User: The target is the abortive infection protein-like C-terminal domain-containing protein from Flavobacteriales.

Target sequence: MMKLTRNIINEHIEVFENFQYYHTILELIENNIKTNPDISIESCKSLFEGISKSILSTLDVNYSTSEIEDKTVQQLVKIMFKKLKEFTEIEELNYISVFVAEIGTIRNKRGDISHGRPSPKEISSDVDFAVMVINSTDNYIYYILKLFFSIDSKTDNKYKYEDYEEFNQWLDEQDSAGFFSSYSFALYEMDYIRYEQELQNFYPDIEL

Starting nanobody, numbered sequentially along the chain: EVQLVESGGGLVQAGGSLRLSCVASGITLKNNQLAWYRQPPGNERDWVATIIESGTYYADSVKGRFTVSRDNAKNTLYLQMNSLEPEDTATYYCWDVNHNIWGQGTLVTVSS

The predicted pose of the binder on its target:
Amino acid sequence: MMKLTRNIINEHIEVFENFQYYHTILELIENNIKTNPDISIESCKSLFEGISKSILSTLDVNYSTSEIEDKTVQQLVKIMFKKLKEFTEIEELNYISVFVAEIGTIRNKRGDISHGRPSPKEISSDVDFAVMVINSTDNYIYYILKLFFSIDSKTDNKYKYEDYEEFNQWLDEQDSAGFFSSYSFALYEMDYIRYEQELQNFYPDIEL
Amino acid sequence: EVQLVESGGGLVQAGGSLRLSCVASGITLKNNQLAWYRQPPGNERDWVATIIESGTYYADSVKGRFTVSRDNAKNTLYLQMNSLEPEDTATYYCWDVNHNIWGQGTLVTVSS
Repeated sequence: MMKLTRNIINEHIEVFENFQYYHTILELIENNIKTNPDISIESCKSLFEGISKSILSTLDVNYSTSEIEDKTVQQLVKIMFKKLKEFTEIEELNYISVFVAEIGTIRNKRGDISHGRPSPKEISSDVDFAVMVINSTDNYIYYILKLFFSIDSKTDNKYKYEDYEEFNQWLDEQDSAGFFSSYSFALYEMDYIRYEQELQNFYPDIEL
Repeated sequence: EVQLVESGGGLVQAGGSLRLSCVASGITLKNNQLAWYRQPPGNERDWVATIIESGTYYADSVKGRFTVSRDNAKNTLYLQMNSLEPEDTATYYCWDVNHNIWGQGTLVTVSS
């Protein structure tokens, strides 16, 4: 069901290896449609959030994880499209951010008759509604990624992980919990802005 | 410094109870999709429970026995496990789907 999104991610995975995480979210969407459609719907919101953050972290030199953390997914999508407009000509896409907002609103409008007396039963979203949300998400995410991947790859302003072995080893020594097999690689993939800041602190004269 | 840390695992007799905790640092759990998974010895990781803003969801094998909850003030996800069975023996992991962060896991062993 997430066929367009899966295919375009796979076409670019060798350059954008951090997008491999989204296969896991696609599986959450697909595997929960009939049994737990609200999980599939929530996972669509999570996909919009994650894709928007990945695009912003790639394109926005002023991107800050702390400033983004409190944004709603709708706000994040709007910020992401504003950034994309700086790099490519696009149609005005307000309807995608409205769609993302409606996902949250519709889930909250479940028919709850029990706020006073009878024991409430959680009402799952209709499966046909979940299928509509999922198919719409596939089309919108595909379009977003098509625009993003069309930007010249020379504008990828990321330092290459493999170029900084000494720094990466230093970062790995900072992982006192020891969960990551490579803390530096996890930081590079999951919070590149912080990786970049630490790298620039480690090598103050570094340039791309 | 961004991490999820599970605790509360251990050895328990069948029919007993345990409460697992997952404490987040460097990220906020509020409004996120959060899940518990478990990996039985020699098997793949299985879904246990999910909490989203609109509700809680459980695998059929744990429904009625396990309860997932979160305390936003403590930035902590919980799994209350009651009426434990030997088949519940596994390493339990928490997952913040929005941030794509997994905990290291906590071992639960249920003896007969």

All structures and binding outcomes here are predictions from modeled complexes, not measurements.

Round one is T50M+G55Y in the binder's CDR2. T50 packs against target I39, and G55 has no steady contact. Is my colleague right that this variant binds more poorly than the starting design, our reference?

Expert: No, predicted binding is comparable, so the reference stays. M50 reaches target L28 as well as I39, and Y55 grazes G111, D112 and I113. The pose shifts: binder E53 gains a salt bridge to target R107, while binder V97 loses its backbone hydrogen bond to target Y21. Such gains and losses may cancel.

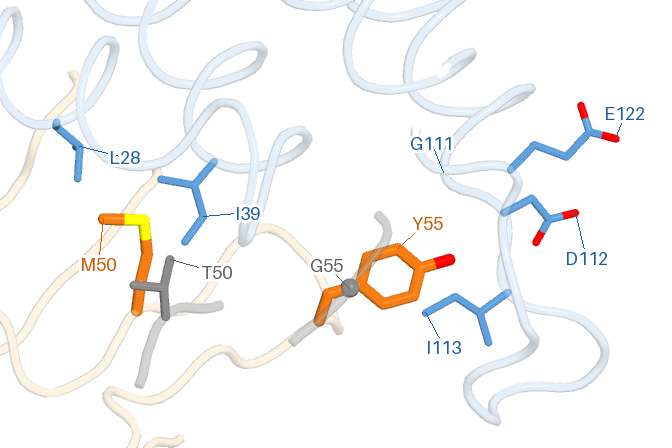
T50M+G55Y near target L28, I39 and G111 to I113, with old side chains gray, new ones orange and target residues blue. Only one of the repeated predictions is pictured each time, with dashes for its possible hydrogen bonds; the text goes by what most predictions agree on, which may be fewer bonds.

User: Round two is T28K+S54A+I101L, one replacement in each CDR. T28 brushes target E69, S54 hydrogen-bonds to R107, and I101 grazes M190. Is this likely to hurt?

Expert: No, it is predicted to help, and all three enter the reference. K28 forms a salt bridge with target D70 and a backbone hydrogen bond to E69. A54 packs against R107, and L101 has no steady contact. A positive charge beside that acidic pair plausibly helps, though no replacement is isolated.

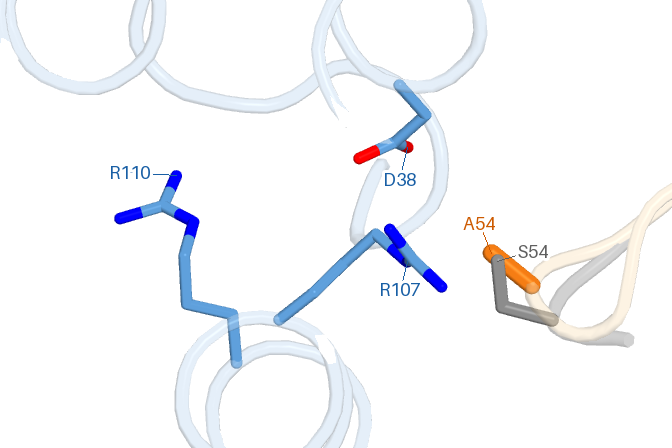
S54A with target D38, R107 and R110.

User: Round three is K28R+A54P. K28 holds target E69 and D70, and A54 rests on R107. Does this improve binding, or is it a liability?

Expert: It is a predicted liability, so the reference stands. R28 keeps the salt bridge to target D70 but loses the backbone bond to E69, and P54 only skims R107. Binder I52 also leaves target D38, despite new contacts nearby. Rigid proline may be reshaping CDR2.

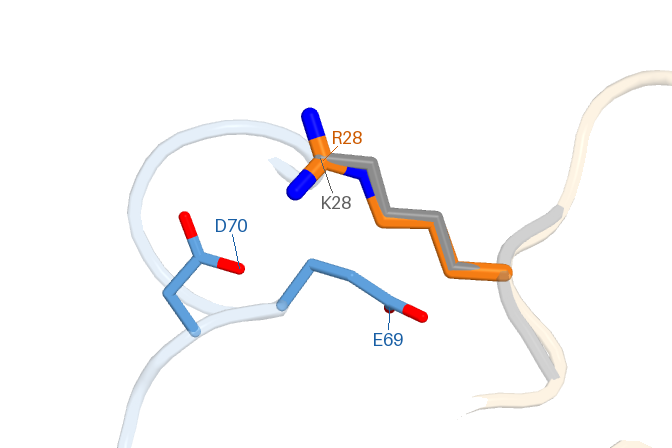
K28R with target E69 and D70.

User: Round four is Q33K+I52T. Q33, in CDR1, packs against target E42 and hydrogen-bonds to S43, while I52, in CDR2, lies against D38 and E42. Does this bind more poorly, as my colleague thinks?

Expert: Yes, predicted binding is far weaker, and the pair is dropped. No reliable pose emerges, so new contacts are unknown. Threonine offers less nonpolar surface than isoleucine, and lysine may fit badly despite the acidic target E42 nearby.

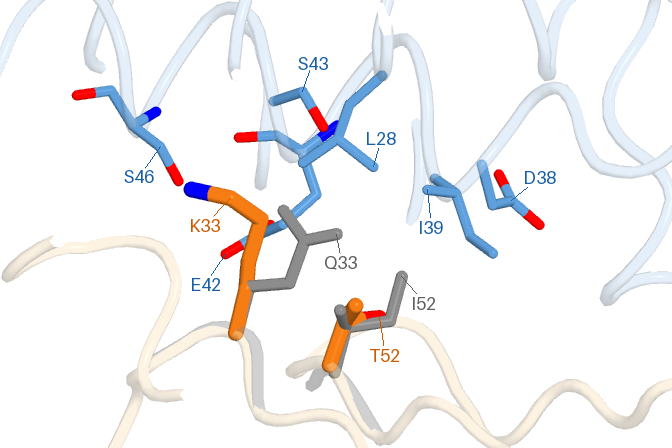
Q33K+I52T with target D38, I39, E42 and S43.

User: Round five is I52A+E53S. I52 packs against target D38 and E42, and E53 lightly touches K45 and R107. Would this harm the interaction?

Expert: Yes, the prediction is far worse, with no trustworthy pose, so neither is kept. Alanine probably leaves a gap against the target helix, and serine removes a negative charge near two basic target residues.

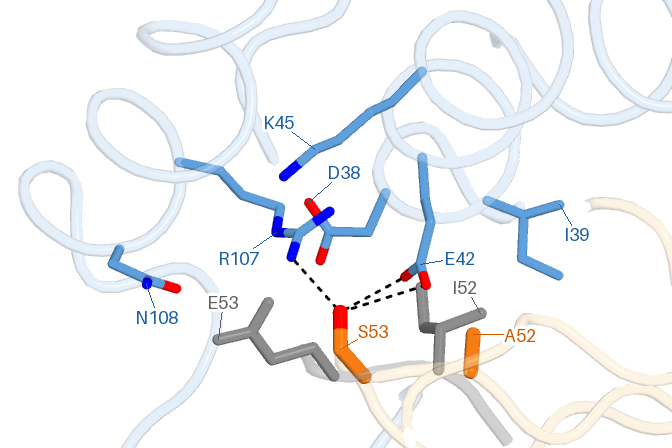
I52A+E53S with target D38, E42, K45 and R107.

User: Round six is A54H+Y57M, both in CDR2. A54 contacts target R107, while Y57 packs against D38 and I39 and hydrogen-bonds to D38. Improvement or liability?

Expert: A large predicted liability, and it is discarded. H54 only grazes target N108, and M57 retains just I39. The pose moves, costing binder V97 its bond to target Y21. Histidine may be too bulky beside R107, and methionine lacks tyrosine's flat ring and hydroxyl.

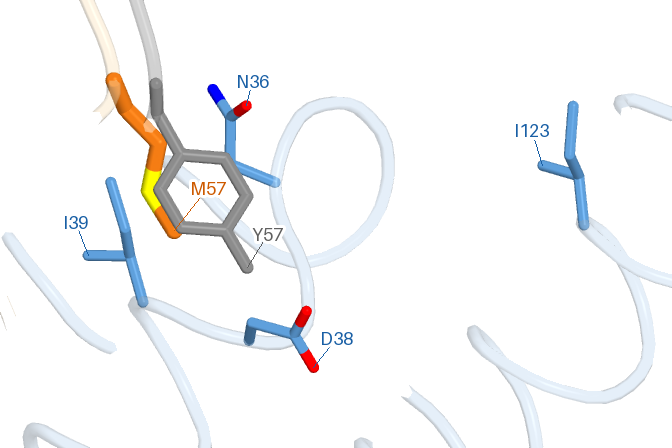
Y57M with target N36, D38 and I39.

User: Round seven is A54R+Y57W, again replacing the contacts with target R107, D38 and I39. My colleague expects poorer binding than the reference. Is that so?

Expert: Yes, modeled binding is much poorer, so the reference holds. W57 packs against target N36, D38 and I39, and hydrogen-bonds to N36 instead of D38. R54 lies against G111, perhaps repelled by R107. The pose shifts, and binder V97 again loses its bond to target Y21.

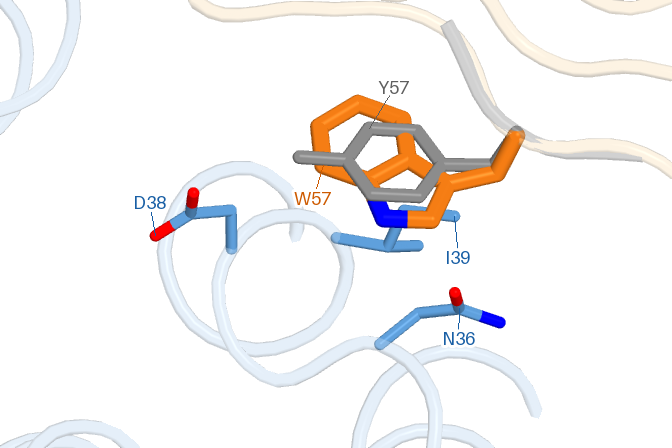
Y57W with target N36, D38 and I39.

User: Round eight is I52K+A54S+V97F. I52 touches target D38 and E42, and A54 touches R107. V97, in CDR3, packs against L28 and bonds to Y21 through its backbone. Is this likely to hurt?

Expert: Yes, severely in the prediction, and the variant is set aside without a dependable pose. Serine at 54 is compatible with the starting complex, so suspicion falls on putting a charge at 52 or crowding target L28 with phenylalanine.

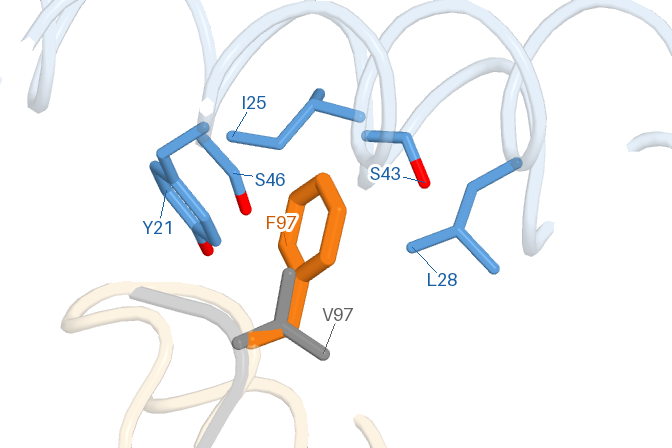
V97F with target Y21, I25 and L28.

User: Round nine is K28F+Y57F. K28 has its salt bridge to target D70 and backbone bond to E69, and Y57 packs against D38 and I39, hydrogen-bonding to D38. Does this improve binding or impair it?

Expert: Neither; it is predicted to be about neutral, and the reference is unchanged. In a shifted pose, F28 keeps the backbone bond to target E69, and F57 packs against N36, D38 and I39. The salt bridge and hydroxyl bond both disappear, which suggests neither is essential here.

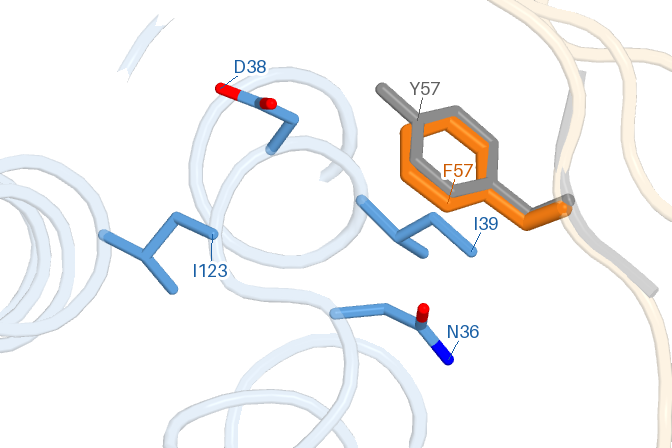
Y57F with target N36, D38 and I39.

User: Round ten is Q33N+N100G. Q33 contacts target E42 and S43, and N100, in CDR3, packs against Y21. Is my colleague right to expect weaker binding?

Expert: No, predicted binding is stronger, and both join the reference. The shorter N33 keeps the packing against target E42 and the hydrogen bond to S43. G100 hardly touches Y21, but binder W95 now packs against that tyrosine and hydrogen-bonds to it, and binder V97 reaches target I25. Glycine may let CDR3 settle closer, although N33 could also contribute.

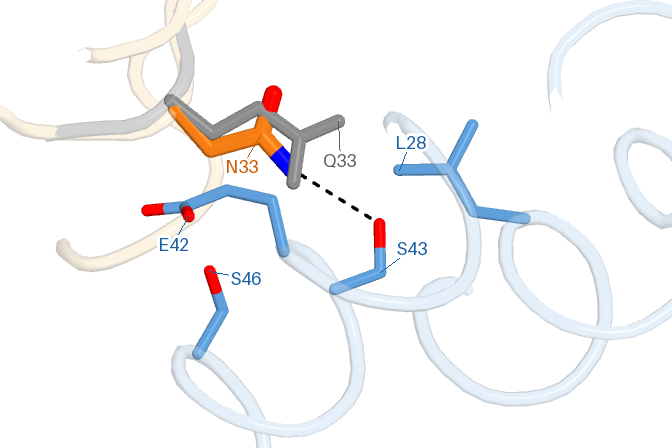
Q33N with target E42, S43 and S46.

User: Round eleven is I52S+Y57F+G100F. I52 now packs against target D38, I39 and E42. Y57 touches N36 and I39 and hydrogen-bonds to D38, and G100 skims Y21. Will the interaction suffer?

Expert: Yes, it is predicted to suffer greatly, so nothing carries forward. The pose is too uncertain to read. Since F57 is tolerated in round nine, likelier causes are lost packing at 52 or added bulk at 100.

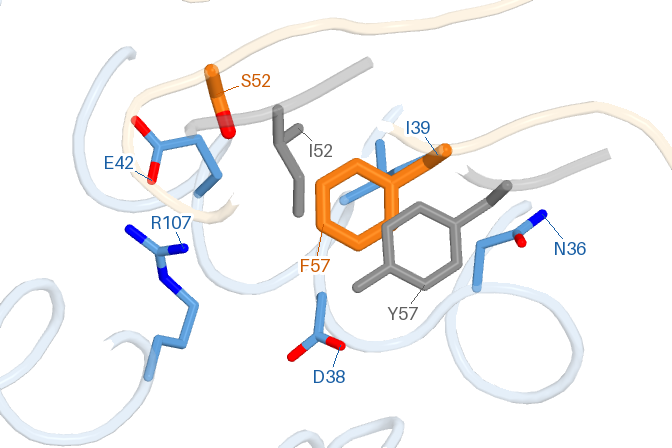
I52S+Y57F with target N36, D38, I39 and E42.

User: Round twelve is N33M+G100N. N33 packs against target E42 and hydrogen-bonds to S43, while G100 just brushes Y21. Is this a gain or a liability?

Expert: A major predicted liability, and the reference remains. M33 touches target L28, I39, E42 and S43 but forms no hydrogen bond, and N100 grazes Y21 and Y22. The pose shifts, and binder W95 loses its hold on target Y21. Asparagine at 100 is tolerated in earlier references, so the size of the drop may owe much to methionine replacing a polar contact.

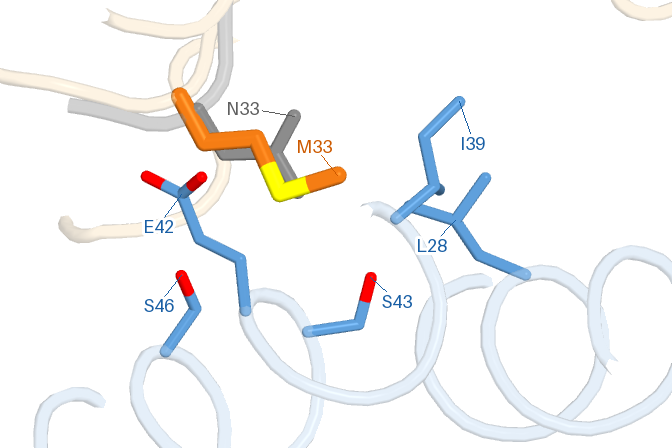
N33M with target L28, I39, E42 and S43.

User: Round thirteen is G26L+G100S. G26, in CDR1, has no steady target contact, and G100 skims target Y21. My colleague suspects poorer binding. Do you agree?

Expert: Yes, computed binding is far poorer, and both are rejected. L26 still has no steady contact, and S100 only brushes target Y21. Yet the pose changes, and binder W95 and V97 both lose their hydrogen bonds to Y21. Direct contacts at the replaced positions don't explain this; either glycine may permit a loop shape that the interface needs.

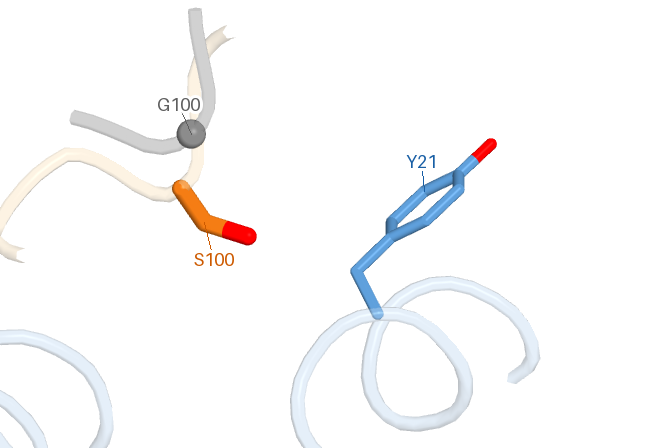
G100S with target Y21.

User: Round fourteen is I52Q+G55D+Y57F. I52 lies against target D38, I39 and E42, G55 has no steady partner, and Y57 contacts N36, D38 and I39. Is this likely to be harmful?

Expert: Yes, the predicted loss is large, no credible pose appears, and the reference is retained. Glutamine puts a polar group into a packing position, while aspartate could be repelled by target D38.

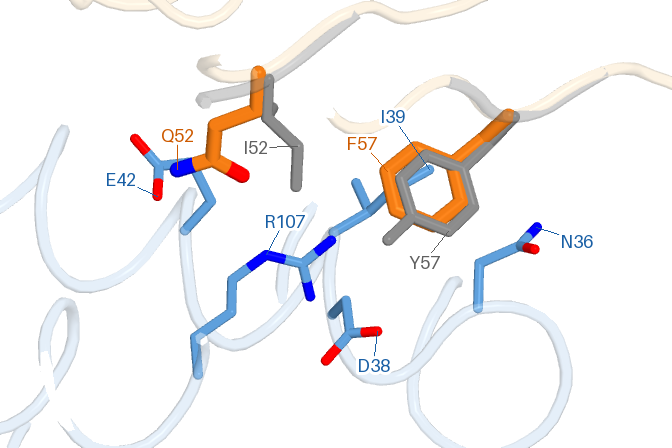
I52Q+Y57F with target N36, D38, I39 and E42.

User: Round fifteen is I52G+Y57W+D96E. I52 and Y57 together cover target N36, D38, I39 and E42, and D96, in CDR3, grazes Y21. Does this help or hinder?

Expert: It is predicted to hinder binding greatly and is not adopted. Without a settled pose the cause is uncertain, but glycine removes all side-chain packing at 52, which a larger ring at 57 presumably cannot make up for.

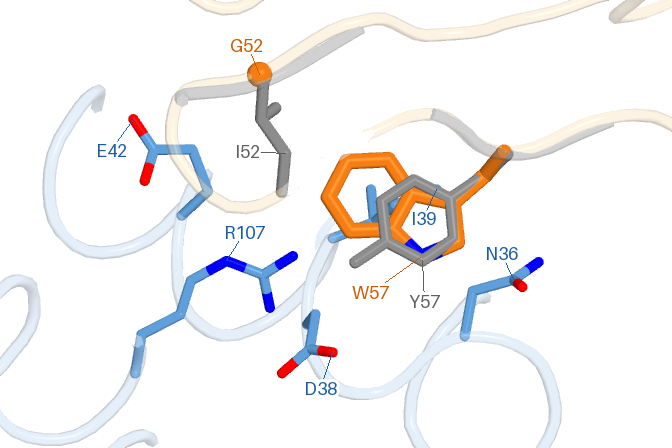
I52G+Y57W with target N36, D38, I39 and E42.

User: Round sixteen is G55L+Y57F. G55 makes no steady contact, while Y57 packs against target N36 and I39 and hydrogen-bonds to D38. Is it true, as my colleague thinks, that this binds more poorly?

Expert: Yes, far more poorly in the model, so the reference stays. F57 packs against target N36, D38 and I39 without the hydrogen bond. L55 grazes D38, and binder I52 loses its contact there. Leucine may disturb the CDR2 turn, but Y55 and F57 are each tolerated in earlier rounds, so the combination or the changed reference may matter.

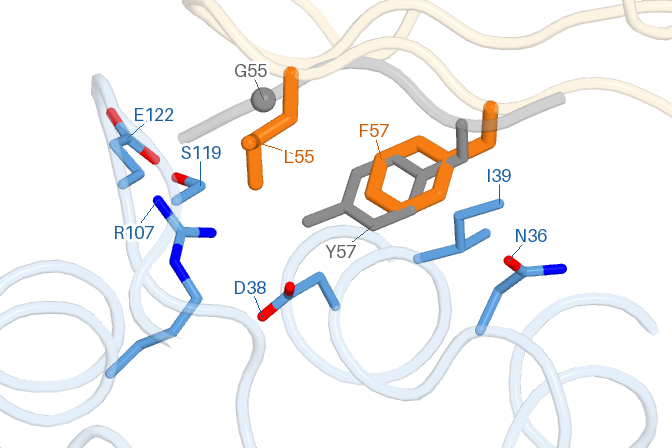
G55L+Y57F with target N36, D38 and I39.

User: Round seventeen is N31I+W95K+G100Y. N31, in CDR1, brushes target E42. W95 packs against Y21, T24 and L28 and hydrogen-bonds to Y21, which G100 skims. Would this hurt?

Expert: Yes, predicted binding falls sharply, with no reliable pose, and the variant is dropped. Lysine probably cannot replace tryptophan's broad ring on this largely nonpolar patch, and tyrosine at 100 may add crowding.

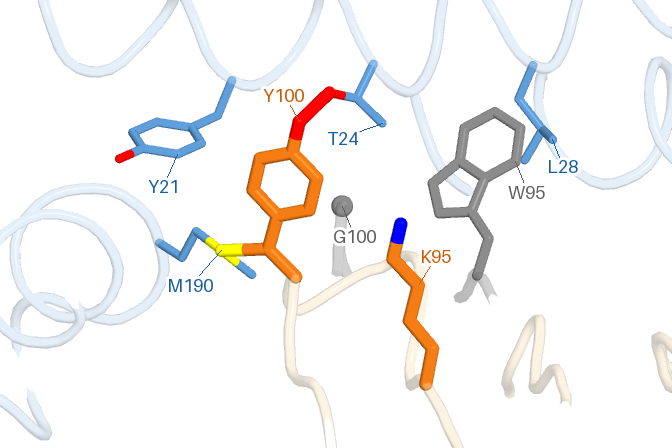
W95K+G100Y with target Y21, T24 and L28.

User: Which design is best overall, and what does this target want from a binder?

Expert: The best is the round ten reference, carrying T28K+Q33N+S54A+N100G+I101L. It has a confidently modeled interface and is predicted to bind far better than the start.

Final sequence: EVQLVESGGGLVQAGGSLRLSCVASGIKLKNNNLAWYRQPPGNERDWVATIIEAGTYYADSVKGRFTVSRDNAKNTLYLQMNSLEPEDTATYYCWDVNHGLWGQGTLVTVSS

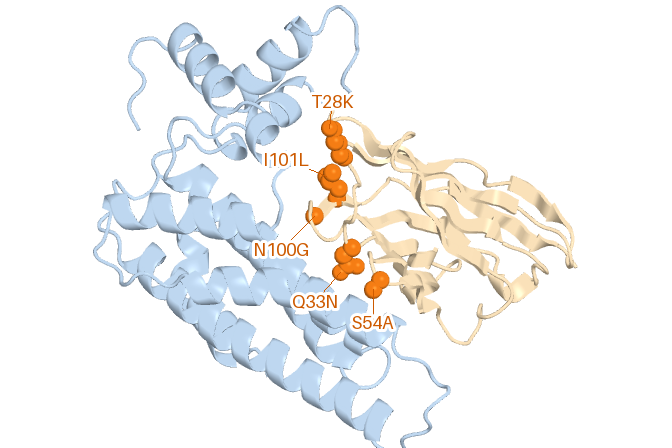
The final complex, with the target pale blue, the binder pale orange and side chains that differ from the start as orange spheres.

The predictions favor two packed patches. In CDR3, binder W95 and V97 supply a broad ring and a compact nonpolar side chain against target Y21, T24, I25 and L28, with glycine at 100 apparently leaving them room. In CDR2, binder I52 and an aromatic ring at 57, preferably tyrosine, cover target N36, D38, I39 and E42. Every variant that replaces I52 loses a reliable pose, although each also carries other replacements.

Around these patches, the models favor a short amide at binder position 33 for target S43, a small residue at 54 beside target R107, and lysine at 28 near target E69 and D70, though its charge seems dispensable. Binder N98 adds hydrogen bonds to target S46 and E49, and H99 to E69, but neither is varied.

The predictions argue against shrinking or adding polarity at binder position 52, bulky residues at 54, long ones at 33, replacing W95 or G100, and changes that loosen CDR3's hold on target Y21.